User: A tyrosine on one of the target's helices sits amid the binding site, near a strand bearing lysines and isoleucine. The target is a DUF6968 domain-containing protein from Sphingomonas, possibly just one domain of it, and the binder is a nanobody.

Target sequence: MADEVLENPIAMRDLYLDNECKATIAIGAPFPVDEANEEFWCHYQIVGFGKGRIKKGIGIDALQALCIALYNASNDLYFSDEYREGKLKWEGGITIADLGLPVSDGMLENVREIRSQIEASRHRGSNS

Starting nanobody: QVQLVESGGGLVQAGGSLRLSCAASGFTYDNLLYWWYRQAPGKEREWVAAIYVIYGITWYADSVKGRFTISRDNAKNTVYLQMNSLKPEDTAVYYCNVKEFSYDEDYKSYWGQGTQVTVSA

How do the two meet?

Model: Every structure and effect here is a prediction, with no binding measurements behind it. Numbering runs sequentially along each chain, without an antibody scheme. That tyrosine is the target's Tyr71, and the nanobody's CDR2 loop rests against it, while CDR3 lies along the target's Lys55, Lys56 and Ile58. Each variant is compared with the running best, initially the starting nanobody.

User: What happens with leucine in place of the binder's Asn31 in CDR1, plus asparagine in place of Ile54 and glutamine in place of Ile57 in CDR2?

Model: Predicted affinity is far lower, and no reliable pose emerges. In the starting design, Asn31 hydrogen-bonds to the target's Asn72, Ile57 rests on its Tyr71, and Ile54 only grazes the surface. Leucine cannot make that side-chain bond, and the other substitutions put polar groups where hydrocarbon was. Any of them could be responsible.

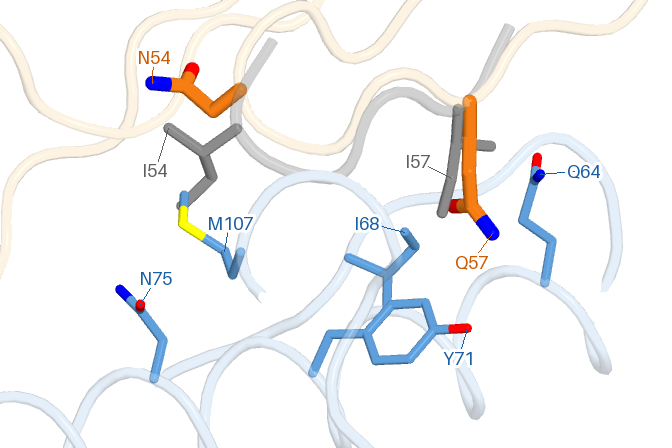
Glutamine in place of Ile57 and asparagine in place of Ile54, with old side chains gray, new ones orange, and target residues including Tyr71 and Met107 blue. Only one of the repeated predictions is pictured each time, with dashes for its possible hydrogen bonds; some don't hold up in repeat predictions, and the text doesn't count them.

User: What about lysine in place of Tyr55 in CDR2, with threonine in place of Asp104 and glycine in place of Glu105 in CDR3?

Model: This variant is expected to be a much weaker binder, with no dependable placement. The binder's Tyr55 lies against the target's Tyr71, Asn72, Ser104 and Met107, hydrogen-bonding to the helix backbone. Its Glu105 forms salt bridges with the target's Lys51 and Arg53, which Asp104 brushes. Losing the ring and the negative charges could each hurt.

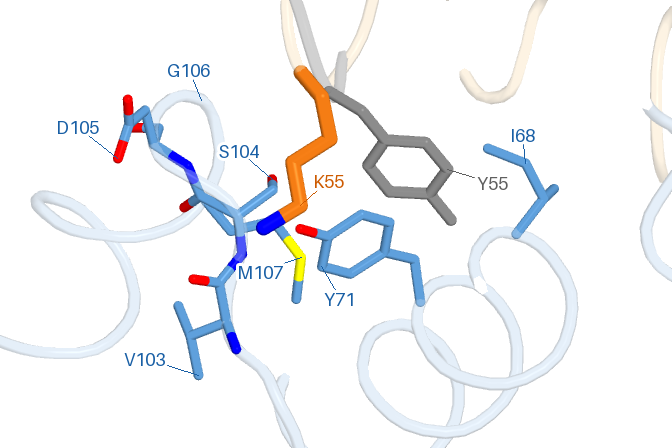
Lysine in place of Tyr55, overlaid on the earlier pose near the target's Tyr71, Ser104 and Met107.

User: And within CDR3, tryptophan in place of Phe101, threonine in place of Asp106 and tryptophan in place of Tyr107?

Model: The combination is computed to be strongly unfavorable, leaving the pose uncertain. The binder's Asp106 pairs with the target's Lys56, Tyr107 covers Lys56 and Ile58, and Phe101 lightly touches the same strand. Threonine removes the charge, and the larger rings may crowd the strand.

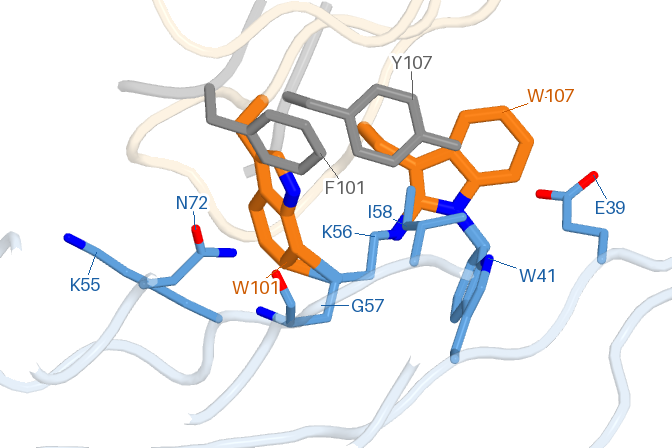
Tryptophan in place of both Tyr107 and Phe101, near the target's Trp41, Lys56 and Ile58.

User: What does histidine in place of Ile57 in CDR2 do alone?

Model: The modelled interaction gets much weaker, and no credible pose remains. This single substitution shows that the position is sensitive. The target's Tyr71 probably prefers isoleucine's nonpolar, branched surface to a polar side chain, which would also fit the earlier glutamine variant.

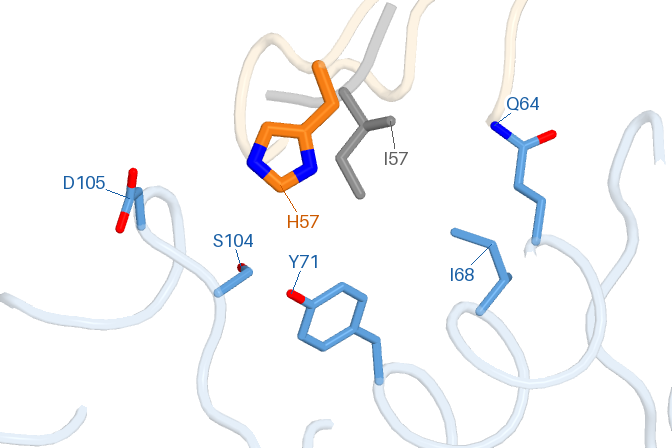
Histidine in place of Ile57, overlaid on the earlier pose beside the target's Ile68 and Tyr71.

User: How does phenylalanine in place of Tyr107 in CDR3 fare?

Model: Predicted affinity is essentially unchanged. Phenylalanine covers the target's Lys56 and Ile58 as tyrosine does, with small shifts in packing elsewhere, so the hydroxyl appears dispensable. The starting design remains the running best.

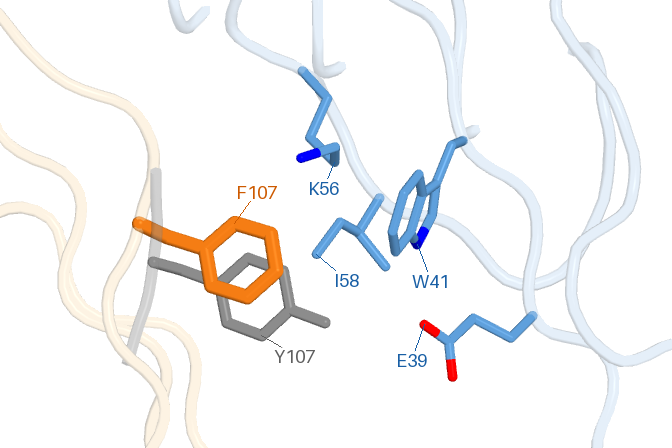
Phenylalanine in place of Tyr107, beside the target's Lys56 and Ile58.

User: What about arginine in place of Gly56 in CDR2?

Model: Predicted affinity is higher, and this variant becomes the running best. Glycine has no lasting contact, whereas arginine reaches the target's Gly106, and the binder's neighboring Tyr55 gains packing against the target's Asn75. No salt bridge appears, so the benefit plausibly comes from added contact surface.

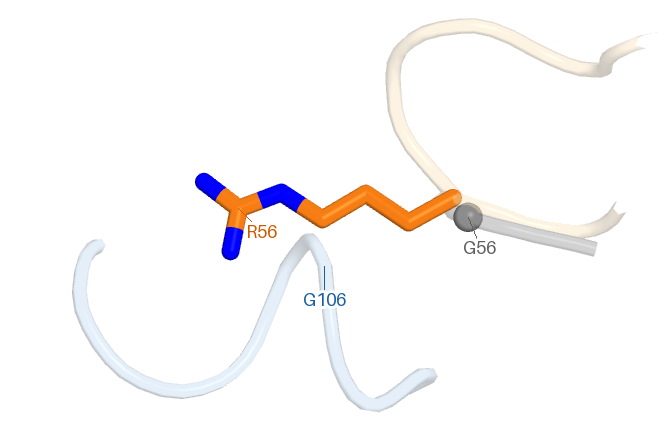
Arginine in place of Gly56, with the target's Gly106.

User: In CDR3, what comes of valine in place of Lys99, tyrosine in place of Asp104 and tyrosine in place of Glu105?

Model: A much weaker binder is expected, and its position cannot be trusted. In the running best, Lys99 lies against the target's Ile58, Asp104 against its Lys51, and Glu105 pairs with Lys51 and Arg53. Tyrosines offer that basic patch no countercharge, and valine shortens the reach toward Ile58, though these effects cannot be separated.

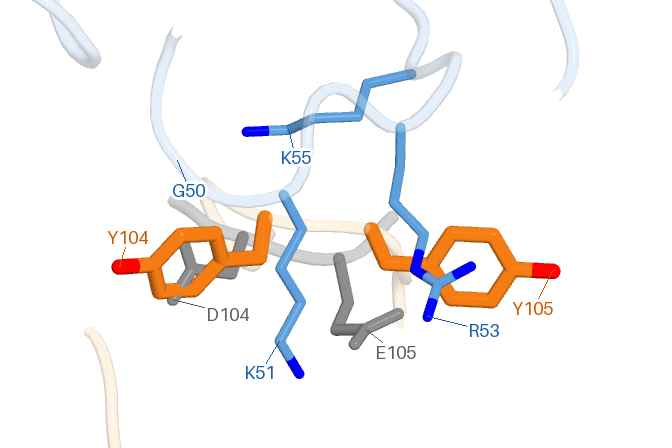
Tyrosine in place of both Asp104 and Glu105, overlaid on the earlier pose near the target's Lys51 and Arg53.

User: What about lysine in place of Tyr52 and alanine in place of Tyr55 in CDR2, with proline in place of Tyr103 in CDR3?

Model: Predicted affinity is far lower, without a settled pose. The binder's Tyr52 hydrogen-bonds to the backbone of the target's Ile58 and touches its Ile68, while Tyr103 makes a backbone hydrogen bond to the target's Lys55. Proline lacks an amide hydrogen and could distort that pairing, and alanine strips away Tyr55's broad contact with the helix.

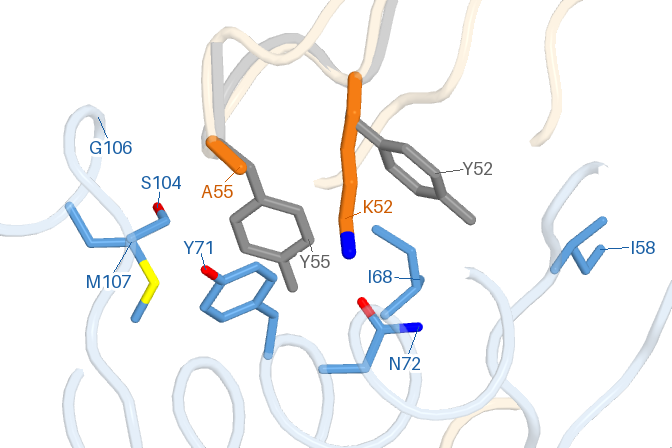
Alanine in place of Tyr55 and lysine in place of Tyr52, overlaid on the earlier pose near the target's Ile58, Ile68 and Tyr71.

User: And phenylalanine in place of Leu33 in CDR1?

Model: The substitution is computed to be unfavorable. Leucine only skims the target's Ile58 and phenylalanine sits more firmly on it, but the binder's Glu105 loses its salt bridge to the target's Arg53. The extra bulk may shift CDR3, offsetting the added packing.

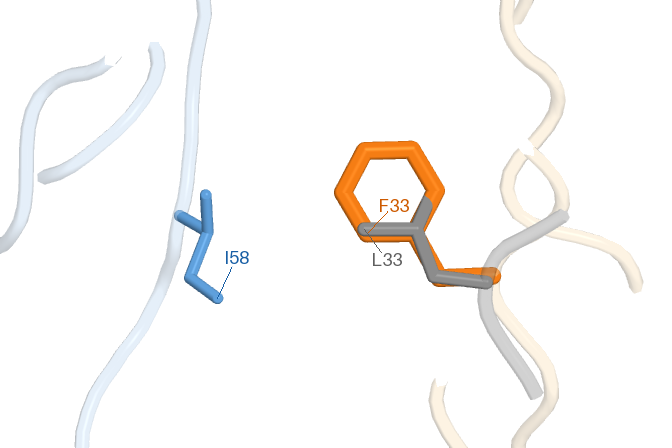
Phenylalanine in place of Leu33, beside the target's Ile58.

User: What follows from histidine in place of Trp59 in CDR2, with threonine in place of Asp104 and glutamate in place of Tyr107 in CDR3?

Model: The modelled interaction gets weaker. Histidine keeps tryptophan's contacts with the target's Ile60 and Gln64, adding a hydrogen bond to Gln64, while threonine loosens the contact with Lys51. Glutamate pairs with the target's Lys56 but gives up Ile58, and the binder's Asp106 loses its own bridge to Lys56. The new polar contacts apparently do not repay these losses.

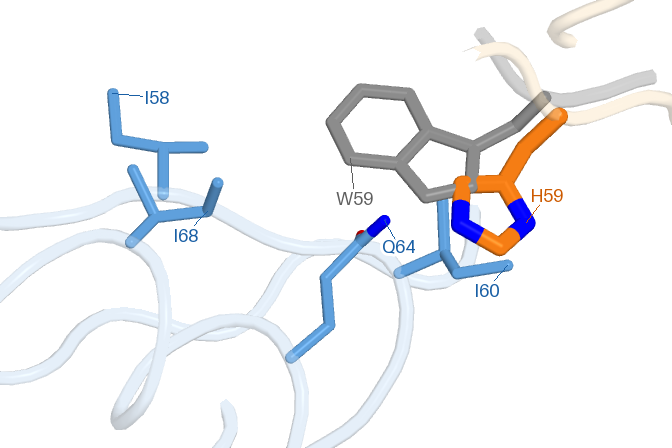
Histidine in place of Trp59, near the target's Ile60 and Gln64.

User: What about tryptophan in place of Tyr52 in CDR2, with methionine in place of Phe101 and serine in place of Tyr103 in CDR3?

Model: This variant is expected to be a weaker binder. Tryptophan preserves the hydrogen bond to the target's Ile58 and the packing on Ile68. Methionine, however, loses phenylalanine's contact with Ile58, and serine keeps the backbone bond to the target's Lys55 but leaves Asn75 and Asp76. The binder's Glu105 also lets go of the target's Arg53. Thinner CDR3 contact is a possible cause.

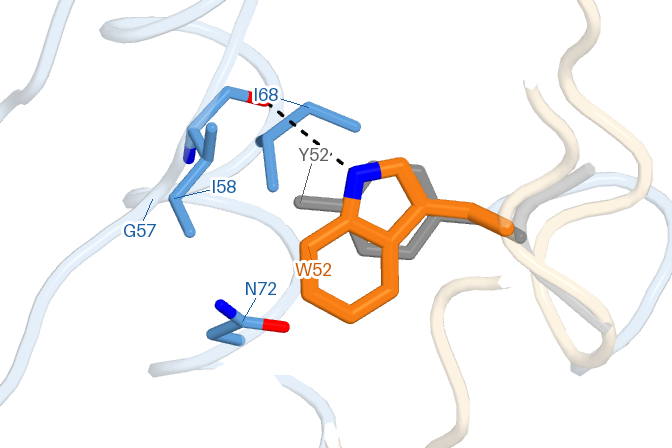
Tryptophan in place of Tyr52, near the target's Ile58 and Ile68.

User: And aspartate in place of Trp35 in CDR1, alanine in place of Tyr55 in CDR2 and leucine in place of Tyr103 in CDR3?

Model: Together they are computed to be highly unfavorable, with no convincing pose. The binder's Trp35 rests on the target's Ile60, a poor partner for a small, charged aspartate. The rings at the target's Tyr71 and Asp76 disappear too, so the cause is unresolved.

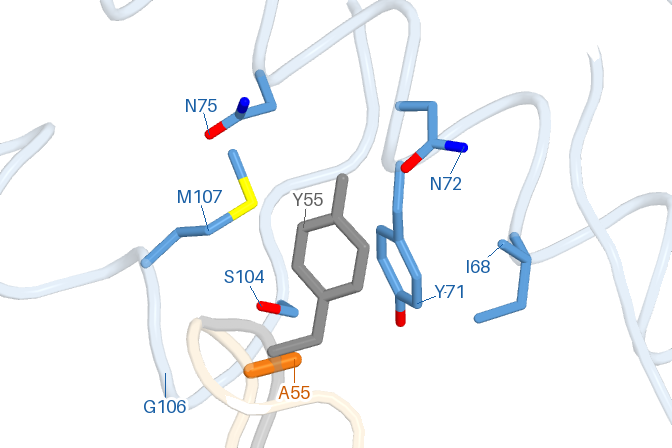
Alanine in place of Tyr55, overlaid on the earlier pose near the target's Tyr71, Asn72 and Met107.

User: What does phenylalanine in place of Tyr52 in CDR2 do?

Model: Predicted affinity is lower. The ring still meets the target's Ile68, but the hydrogen bond to the Ile58 backbone goes, and the binder's Tyr103 slips off the target's Asn75. Only a hydroxyl is removed, which suggests that its bond to the strand matters.

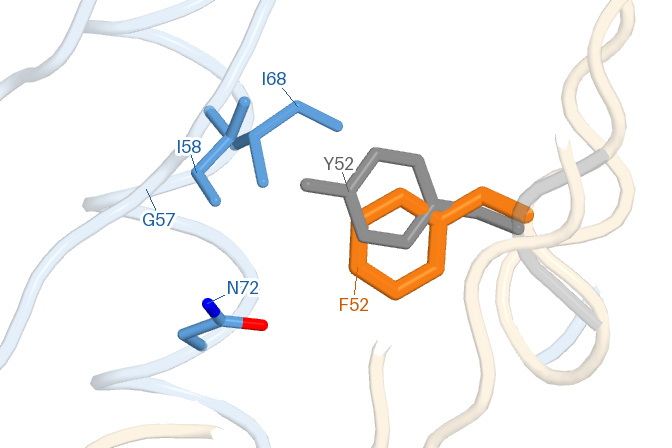
Phenylalanine in place of Tyr52, near the target's Gly57, Ile58 and Ile68.

User: What about histidine in place of Asn31 in CDR1, with arginine in place of Tyr52 and leucine in place of Tyr55 in CDR2?

Model: The modelled interaction gets far weaker, and the pose is indeterminate. The binder's Asn31 and Tyr55 both hydrogen-bond to the target's Asn72, so that anchorage may be disrupted. Leucine has no hydroxyl, and arginine brings a charge toward the target's nonpolar Ile68.

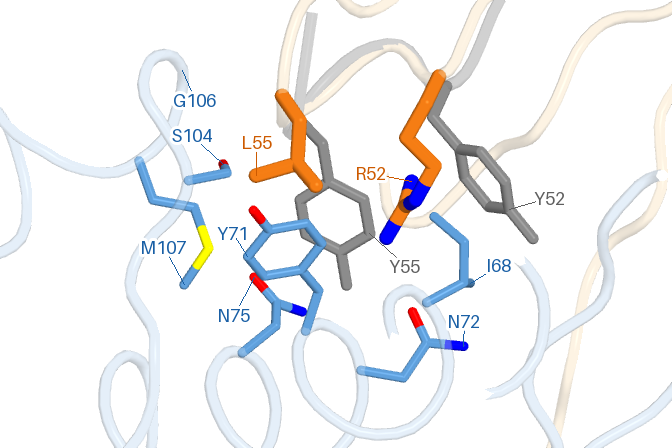
Leucine in place of Tyr55 and arginine in place of Tyr52, overlaid on the earlier pose near the target's Ile68, Tyr71 and Asn72.

User: How about valine in place of Trp35 in CDR1, arginine in place of Tyr55 in CDR2 and lysine in place of Tyr103 in CDR3?

Model: Predicted affinity is much lower, with no reliable arrangement of the chains. Valine offers the target's Ile60 less surface than tryptophan, and flexible, charged side chains replace the rings at its Tyr71 and Asp76. Every variant lacking the binder's Tyr55 so far fares this way, though each carries other substitutions.

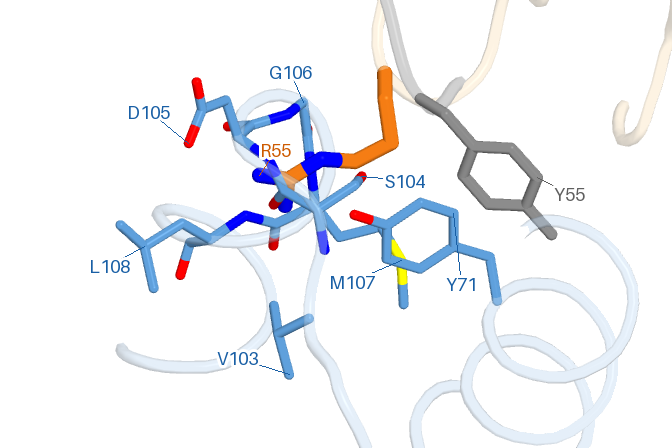
Arginine in place of Tyr55, overlaid on the earlier pose near the target's Tyr71, Ser104 and Met107.

User: What happens with phenylalanine in place of Tyr29 and proline in place of Leu32 in CDR1, plus arginine in place of Tyr103 in CDR3?

Model: This variant is expected to be a stronger binder, and all three substitutions enter the running best. Neither CDR1 position holds a steady contact before or after. Arginine keeps the backbone bond to the target's Lys55 but loses tyrosine's packing on Asn75 and Asp76, so the contacts do not explain the gain. Proline might stiffen CDR1, or arginine might suit the nearby acidic surface.

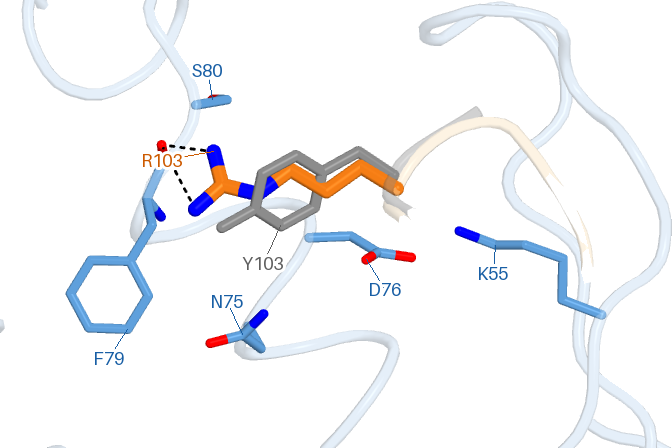
Arginine in place of Tyr103, near the target's Lys55, Asp76 and Ser80.

User: And alanine in place of Leu33 in CDR1, valine in place of Ile54 in CDR2 and aspartate in place of Glu105 in CDR3?

Model: The set is computed to be favorable and joins the running best. Position 33 has no steady contact either way, and valine grazes the target as isoleucine does. Aspartate keeps the salt bridge to the target's Arg53 but drops Lys51. The binder's Trp35 gains contact with the target's Ile58 and Gly59, and Tyr52 with Gln64, while Trp47 loses a hydrogen bond to the target's Glu38 and Tyr55 some packing on Asn72. Smaller side chains may allow a closer fit, but none can be credited individually.

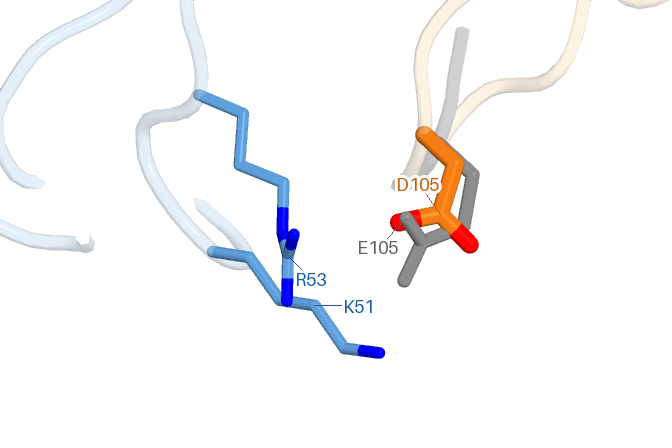
Aspartate in place of Glu105, with the target's Lys51 and Arg53.

User: Which design is best overall?

Model: That last variant, with Phe29, Pro32, Ala33, Val54, Arg56, Arg103 and Asp105. Its predicted affinity is far higher than the starting nanobody's, and its interface is modelled with confidence.

Final sequence: QVQLVESGGGLVQAGGSLRLSCAASGFTFDNPAYWWYRQAPGKEREWVAAIYVVYRITWYADSVKGRFTISRDNAKNTVYLQMNSLKPEDTAVYYCNVKEFSRDDDYKSYWGQGTQVTVSA

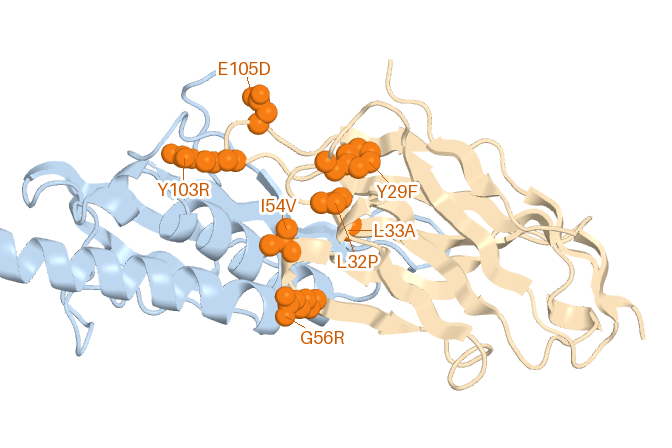
The final complex, with the target pale blue, the binder pale orange and side chains differing from the start as orange spheres.

User: What does this target want from a binder?

Model: The predictions favor a CDR2 fitted to the helix bearing the target's Tyr71. On the binder, that means nonpolar Ile57, a hydrogen-bonding ring at 52, arginine at 56 and, judging from combined substitutions, tyrosine at 55. The binder's Trp35, Trp59, Phe101 and an aromatic ring at 107 cover the target's Ile58 and Ile60.

In the final model, CDR3 supplies backbone bonds to the target's Lys55 and complementary charges. The binder's Asp105 and Asp106 pair with the target's Arg53 and Lys56, and its Lys99 and Arg103 with the target's Glu39 and Glu82.

The predictions argue against histidine at 57, phenylalanine at 33 and removing the hydroxyl at 52. Less conclusively, they disfavor replacing Tyr55, shrinking Trp35 or stripping CDR3 of its acidic side chains.